Q: What surface does this nanobody cover on the Arabidopsis thaliana F-box protein At1g48060?

Target: MKPQEEEEKNENMARKRSKSSSSLSIPLDIATDIFLRLPAKSVVRFSCVAKHWSSITTAPYFTNSFETRPNLLFFFKEADRFFVVTVPKPNRRPNESVSHTSSQILDSYQTPYPKHSCFTIKTESVHGLICFQRGTKPIVWNPTMRKFKPLRKPDKSWESLTVFLGYDPLERTHKVVAMPCDKASDECRILTLGSADQESWRTVKTNYKHHPSRGNRKNNYGPCRCINGVLYYLAEIDRHRLIGKFAFLGHSNVKNSLPMWVLEGEKKGEWSTYNFLPLSHYDRRLEFHFKLIGITNDGELIYVPNTVFKTFEVIYIDPIRKTFSLVKYEGVADKGFRQRNGLGEDKPLRGIQYSPNHVETLLSL

Starting nanobody: DVQLVESGGGLVQPGGSLRLSCVASGFTFRSYSMGWVRQAPGKGLEWVSEISFRGEKSYADSVKGRFAISRDNAKNTLYLQMNRLKPEDTAVYYCAAQVEIAWEGEWTFDYAGQGTQVTVSS

In silico complex, binder last:
């Protein structure tokens, strides 16, 4: 059943039940279950139609329970506009070791972005939010709700910093963590998003003076991940490198494998090395056109094109089962997409940023 | 050693034609997207045209319909046929592999050549 048909059917069903049984007779869990299965844009539309539906879709239980399947978000700049596209991750691991499929995009839109266009660093998508920096000023973005929220500077005396984004599953809140990166410090600043208590930075002490490792120019955010409320990242202490509690994809000097370091125990920082077959093992022709950008929550390696010409393809590799899946996404980079968005007909799309594991969230910024 | 060697530049009158060539060595040419960028006197780099490893062609609006990009994988050679040249096409033309722009707006290449001068003047 197509999502659009499911959406229309659920809308009509909700109207009939509300009309025929009065508001007191409709079970809350039935209405909630219907809405939890809709795309975020449909939920937003329904919340504008009736107070009853708005009260369901804005309640903490609903917003905390509403998550779509993880998808791939990508975005890029053209002129003074910011283009955003979401595509679905392929369903399930197929029985076949190699597959080539086509899929439709989930959503696309464009928006003006903040003046002076100097977003230099982003985090990974964490529970549906992404954090950028403009200099030393963090900016939080909810791609689903299409909102940017600039935050106060964490510290006026810091000339450079790195931000991380985490999600605390006990409080069910996002936290922005800022650390200075020009010298070692045993302090960081934390800000809780969505607090009714005017958003302010609080100081938290760490056990060591350190600073996070700097990313490269293509990935201005160093490797980090939030796992069950714990933020893991790479850091340096006095010119020595420390690998935090983090699974990290390394760059290999050996062409035949890609190492991954995985933290094995919570107590001692013991690491195991796993070697993955490189993209060239599966298809030699693609190695120089695709780049590894991360891992899905299901453990799949994601490779994206360096440049998007007239087709948009993404490669998913399960390194355990040794499966290869190439997905061509329709509705991106083609003539129709370009015309609808005022883009040049033949110009390749460039400077594309990708965020795997993106879920849609209704969180109001 | 990776090398990209451009040739075919020169002086030409407005309305004339030139054909640029770029001979590549030291890497697997057929696996790379290849392109031309140019730099006019006193100006920054400008993307001109690109051809993917699959042969998909693209052009800047300023040259579309006048320029034609092609590649010969057997000869490891990239071409740019430039027709109906205008004075504003005057620039140093660079052959490049894997043309990209960073989020901050900086052009990057895996490889680039030394360039060949094209001058269009009466």
């Amino acid at each position: 059943m197509k999502p659009q048909e499911e959406e229309e059917k659920n809308e009509n069903m909700a109207r009939k039940r509300s009309k025929s049984s009065s508001s007191l007779s409709i079970p809350l869990d039935i209405a909630t279950d219907i809405f939890l299965r809709l795309p975020a844009k449909s939920v937003v539309r329904f919340s504008c139609v009736a107070k009853h539906w708005s009260s369901i879709t804005t309640a903490p239980y609903f917003t905390n329970s509403f998550e779509t399947r993880p998808n791939l978000l990508f975005f890029f700049k053209e002129a003074d506009r910011f283009f955003v596209v979401t595509v679905p991750k392929p369903n399930r691991r197929p029985n076949e070791s190699v597959s080539h499929t086509s899929s439709q995009i989930l959503d696309s839109y464009q928006t003006p972005y903040p003046k002076h266009s100097c977003f230099t660093i982003k985090t990974e998508s964490v529970h549906g939010l992404i954090c950028f920096q403009r200099g030393t000023k963090p900016i939080v973005w909810n791609p689903t709700m299409r909102k940017f929220k600039p935050l106060r500077k964490p510290d006026k005396s810091w000339e450079s910093l790195t931000v991380f984004l985490g999600y605390d599953p006990l409080e069910r809140t996002h936290k922005v963590v800022a650390m200075p990166c020009d010298k070692a410090s045993d302090e960081c600043r934390i800000l809780t998003l969505g607090s009714a208590d005017q958003e302010s930075w609080r100081t938290v002490k760490t056990n060591y003076k350190h600073h996070p490792s700097r990313g490269n120019r293509k990935n201005n955010y160093g490797p980090c991940r939030c796992i069950n409320g714990v933020l893991y990242y790479l850091a340096e202490i006095d010119r020595h490198r420390l690998i935090g509690k983090f699974a990290f994809l390394g760059h290999s000097n050996v062409k035949n494998s890609l190492p991954m370091w995985v933290l094995e125990g919570e107590k001692k920082g013991e690491w195991s090395t796993y070697n993955f077959l490189p993209l060239s093992h599966y298809d030699r022709r693609l190695e120089f056109h695709f780049k590894l950008i991360g891992i899905t929550n299901d453990g799949e390696l994601i490779y994206v094109p360096n440049t998007v010409f007239k087709t948009f393809e993404v490669i998913y590799i399960d390194p355990i089962r040794k499966t290869f899946s190439l997905v061509k996404y329709e509705g991106v980079a083609d003539k129709g997409f370009r015309q609808r968005n005022g883009l040049g007909e033949d110009k390749p799309l460039r400077g594309i940023q990708y965020s795997p594991n993106h879920v849609e969230t209704l969180l109001s910024l | 050693d990776v090398q990209l060697v451009e040739s075919g530049g020169g002086l030409v009158q407005p309305g004339g034609s030139l054909r640029l060539s770029c001979v590549a060595s030291g890497f697997t040419f057929r696996s790379y997207s290849m392109g031309w960028v140019r730099q006019a006197p006193g100006k920054g780099l400008e993307w001109v045209s690109e051809i993917s490893f699959r042969g998909e062609k693209s052009y800047a609006d300023s040259v579309k319909g006048r320029f034609a990009i092609s590649r010969d994988n057997a000869k490891n050679t990239l071409y740019l046929q430039m027709n109906r040249l205008k004075p504003e096409d005057t620039a140093v033309y660079y052959c490049a592999a894997q043309v990209e722009i960073a989020w901050e707006g900086e052009w990057t290449f895996d490889y680039a050549g030394q360039g060949t001068q094209v001058t269009v003047s009466s």

A: It covers a helical patch around target F288 and H289, loops bearing F309, D346 and R350, and strands around F75 to K77. All structures and outcomes here are computed, with no experiment behind them. Each trial is compared with the parent, the best design so far.

Q: The first trial changes binder S to K at position 58, V to Y at 99 and E to Y at 106. Is binding up, down or flat?

A: Down, by prediction. In the parent, S58 touches target D346, V99 makes backbone hydrogen bonds to target T307 and R350, and E106 pairs with target R217. The variant cannot be placed reliably, and no single mutation can be blamed.

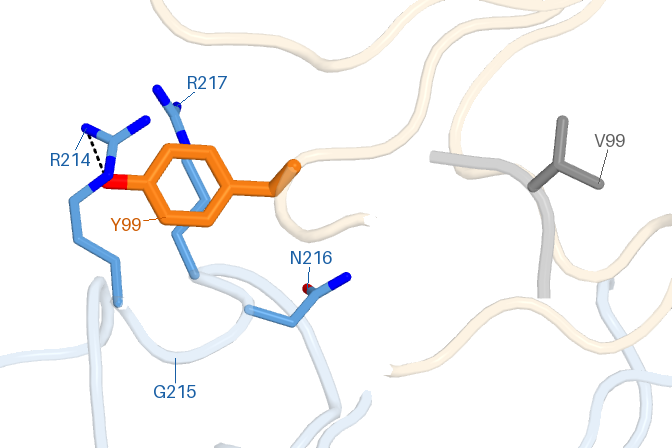
V to Y at position 99 near target R214 to R217, with the old side chain gray, the new orange and target residues blue. Dashes in these pictures mark polar contacts in a single prediction; some don't hold up in repeat predictions, and the text doesn't count them.

Q: Take Y to L at position 32, E to K at 50 and Q to S at 98. Does that at least match the parent?

A: No, it is predicted to fall short. Binder Y32 and Q98 originally contact target F288, and E50 forms a salt bridge with target R350. Lysine might repel that arginine, but no dependable pose shows it.

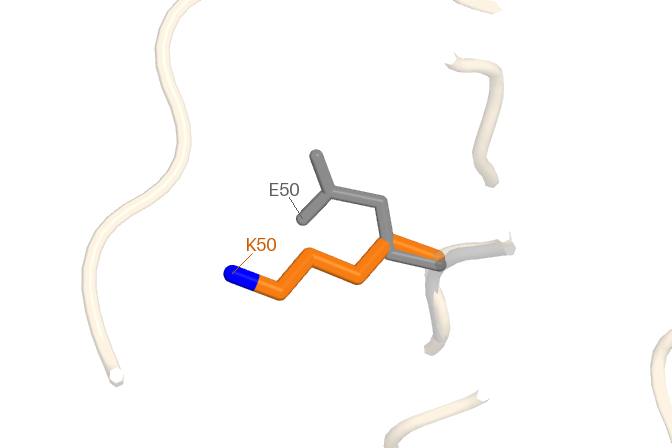
E to K at position 50, with the parent overlaid on the variant.

Q: Do E to D at position 50, F to Y at 53 and S to G at 58 loosen the hold?

A: No, the modelled hold is firmer, and this becomes the parent. The shorter D50 keeps target F309 and R350, Y53 keeps target H289 but leaves L286, and G58 only grazes the surface. Nearby, binder Y59 gains a backbone hydrogen bond with target D346, and binder D61 a salt bridge with K347. Glycine may let this stretch settle closer, though its effect is not isolated.

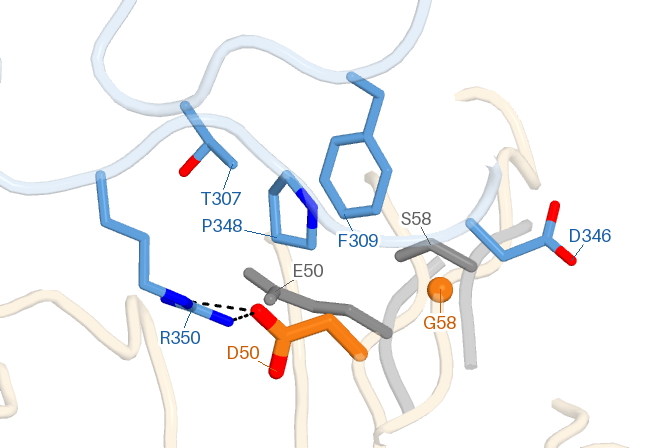
E to D at position 50 and S to G at 58, with target F309, D346 and R350.

Q: Which way does binding go with V to F at position 99 and E to S at 100?

A: Far down, in the prediction. Both original residues contact target R350, and E100 also hydrogen-bonds to the backbone of target G351. The variant's placement is uncertain; added bulk, the lost acid or both could be responsible.

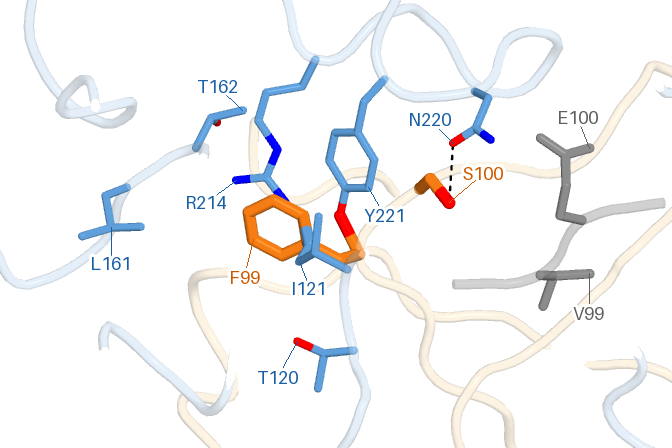
V to F at position 99 and E to S at 100, overlaid near target T120, I121 and Y221.

Q: Is a variant with D to E at position 50, Y to F at 53 and G to N at 58 as good as the parent?

A: No, it is computed to be far worse, with no trustworthy pose. Two mutations restore starting residues that contact target F309, R350 and H289, leaving N58 as the only difference from the start. That suggests asparagine fits poorly beside target D346.

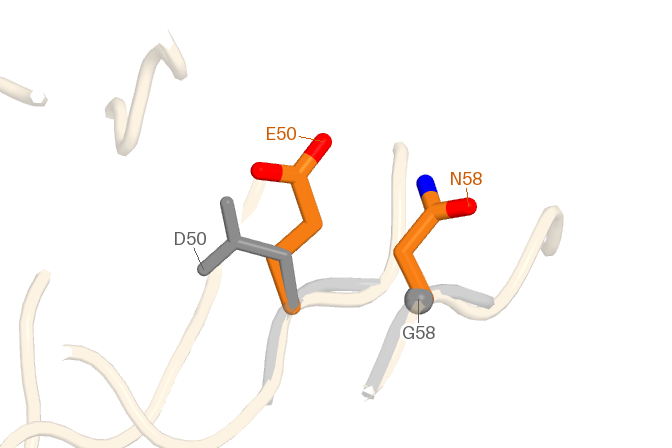
D to E at position 50 and G to N at 58, with the parent overlaid.

Q: Does Y to H at position 32 weaken the grip?

A: Yes, the predicted grip is much weaker. Y32 rests against target F288, whereas the histidine variant has no convincing placement. A smaller, more polar ring probably covers that phenylalanine less well.

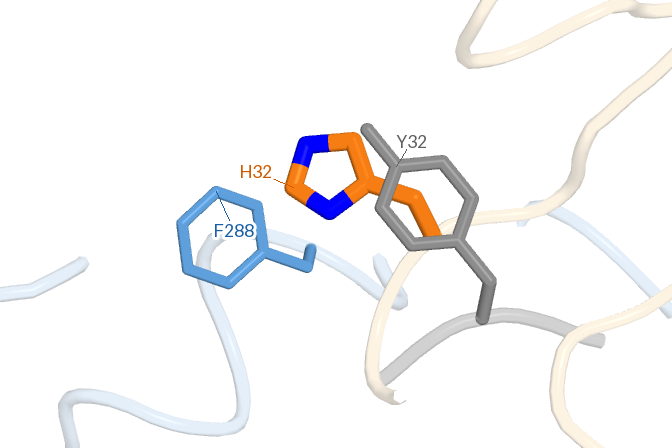
Y to H at position 32, beside target F288.

Q: Up, down or flat for G to Y at position 58 and V to M at 99?

A: Predicted binding is sharply down. G58 skims target F309 and D346, and V99's backbone bonds to target R350. Either larger side chain might crowd its site, but the new pose is too uncertain to tell.

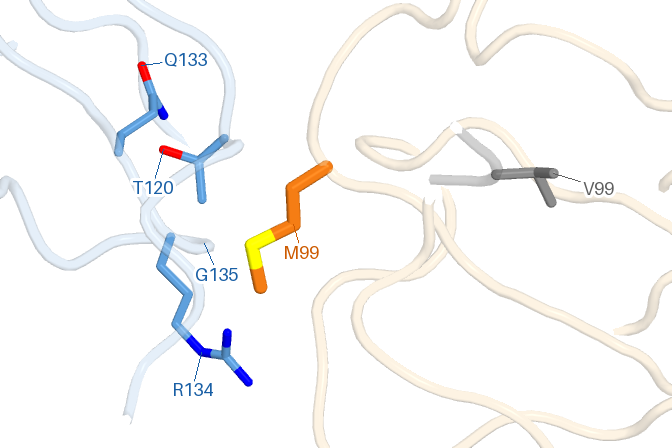
V to M at position 99, overlaid near target T120, Q133 and R134.

Q: Do V to I at position 99 and A to T at 102 meet the parent's standard?

A: Yes, they are predicted to surpass it, and both carry forward. I99 keeps the backbone bond to target R350, and both it and binder E100 gain hydrogen bonds to target T307. Position 102 has no steady contact before or after. Isoleucine branches near the backbone like valine and may support the loop's shape, but the credit cannot be divided.

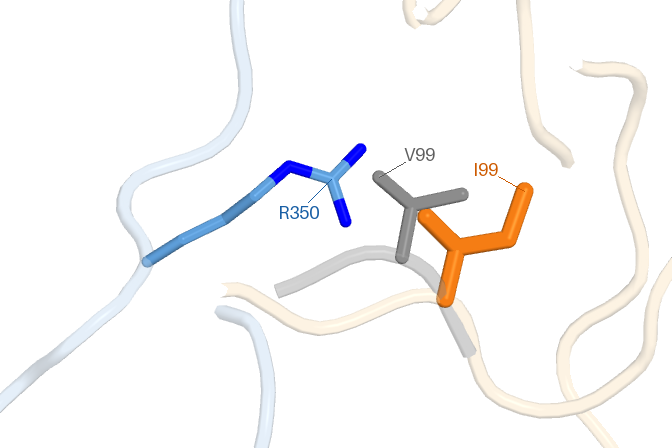
V to I at position 99, beside target R350.

Q: Is the hold reduced by I to V at position 99 with W to Y at 103?

A: Yes, greatly, in the model. W103 nestles against target F75, F76, K77, F82, F119 and Q353. Tyrosine keeps only Q353 of these and shifts to target T120 and I121, while V99 loses the bond to T307. Leaving the aromatic pocket plausibly matters, though neither mutation is tested alone.

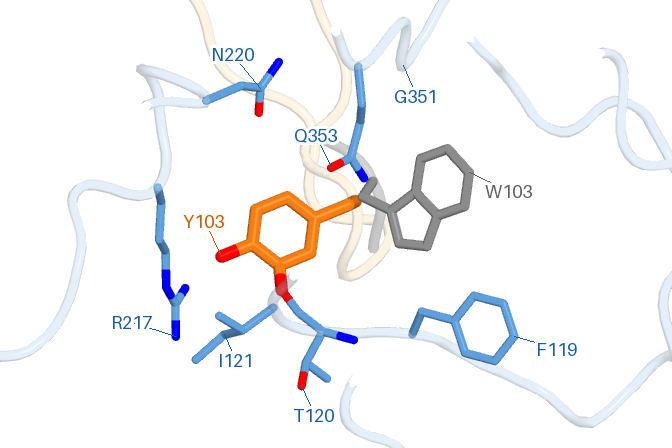
W to Y at position 103, with target F119, T120, I121 and Q353.

Q: Where does binding go after R to D at position 30?

A: Up, by prediction, giving a new parent. Arginine has no stable partner, whereas aspartate forms a salt bridge with target R284, probably turning repulsion into attraction. Binder S31 also regains target F288, although hydrogen bonds from binder I99 to T307 and from E100 to G351 disappear.

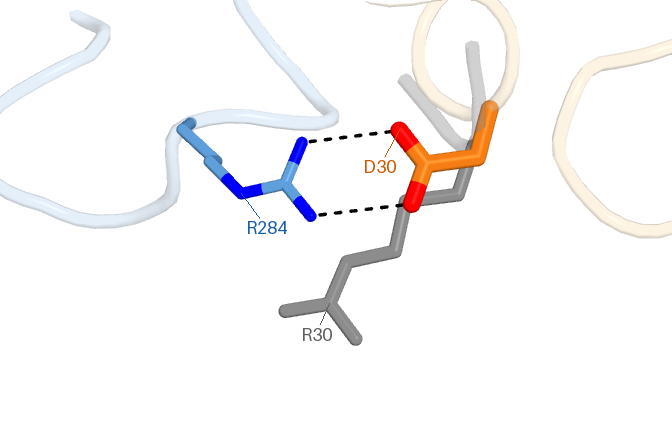
R to D at position 30, beside target R284.

Q: Does I to Q at position 99 keep up with this parent?

A: No, its computed binding falls short. The backbone bond to target R350 survives, and binder E104 gains a salt bridge with target R217, so the contacts do not explain the drop.

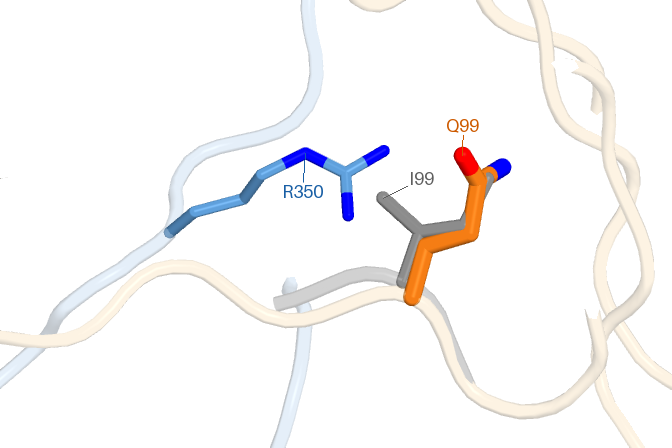
I to Q at position 99, beside target R350.

Q: Does I to E at position 99 cost any grip?

A: Yes, the expected loss is large. Glutamate keeps the backbone bond and adds a salt bridge to target R350, and other polar contacts appear, but binder D30 loses target R284 and binder E100 leaves N306. Extra charge pairs apparently cannot replace a compact, branched side chain here.

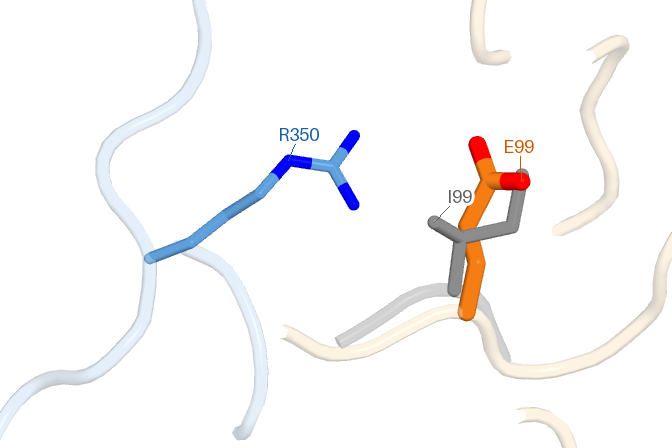
I to E at position 99, beside target R350.

Q: And T to F at position 28, W to I at 103 and W to M at 107: up, down or flat?

A: About flat in the prediction, so the parent stays. F28 lies against target R284, which threonine only brushes. I103 retains much of the pocket, including target F75, F76 and K77, while M107 loses tryptophan's contact with target R350. Gains and losses may cancel.

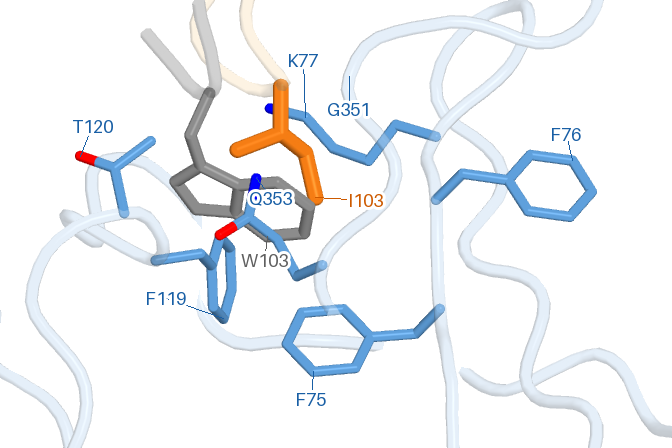
W to I at position 103, with target F75, F76, K77 and F119.

Q: Is Y to S at position 53 at least the parent's equal?

A: No, it is predicted to fall far short. Tyrosine leans on target R285 and H289, and the serine variant finds no reliable pose. Serine is probably too small to cover that helical surface.

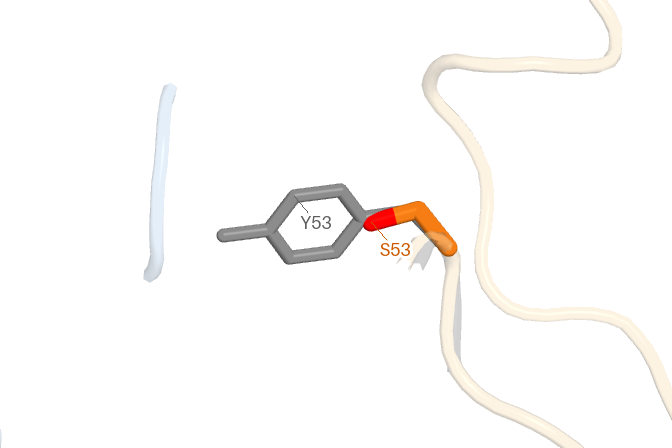
Y to S at position 53, with the parent overlaid.

Q: Which design comes out best overall?

A: The one that introduces D30 and inherits D50, Y53, G58, I99 and T102. It is predicted to bind far better than the start, with moderate confidence in its interface.

Its sequence: DVQLVESGGGLVQPGGSLRLSCVASGFTFDSYSMGWVRQAPGKGLEWVSDISYRGEKGYADSVKGRFAISRDNAKNTLYLQMNRLKPEDTAVYYCAAQIEITWEGEWTFDYAGQGTQVTVSS

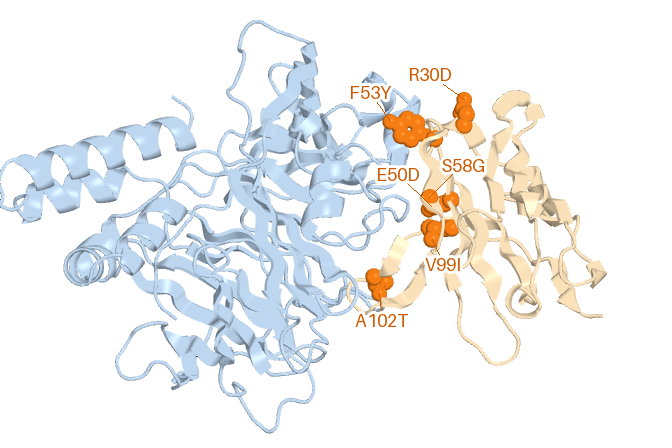
The final complex, with the target pale blue, the binder pale orange and side chains that differ from the start as orange spheres.

Q: What does this target want from a binder?

A: The predictions favor acids at binder positions 30 and 50, facing target R284 and R350, and large aromatic rings at 32 and 53, against target F288 and H289. They favor a tiny residue at 58, isoleucine or valine at 99, and a hydrophobic side chain at 103 for the pocket around target F75: tryptophan, or possibly isoleucine.

They disfavor histidine at 32, serine at 53, asparagine at 58, and glutamine or glutamate at 99. Lysine at 50, bulky residues at 58 or 99 and tyrosine at 103 also look worth avoiding, though that evidence comes only from combined mutations.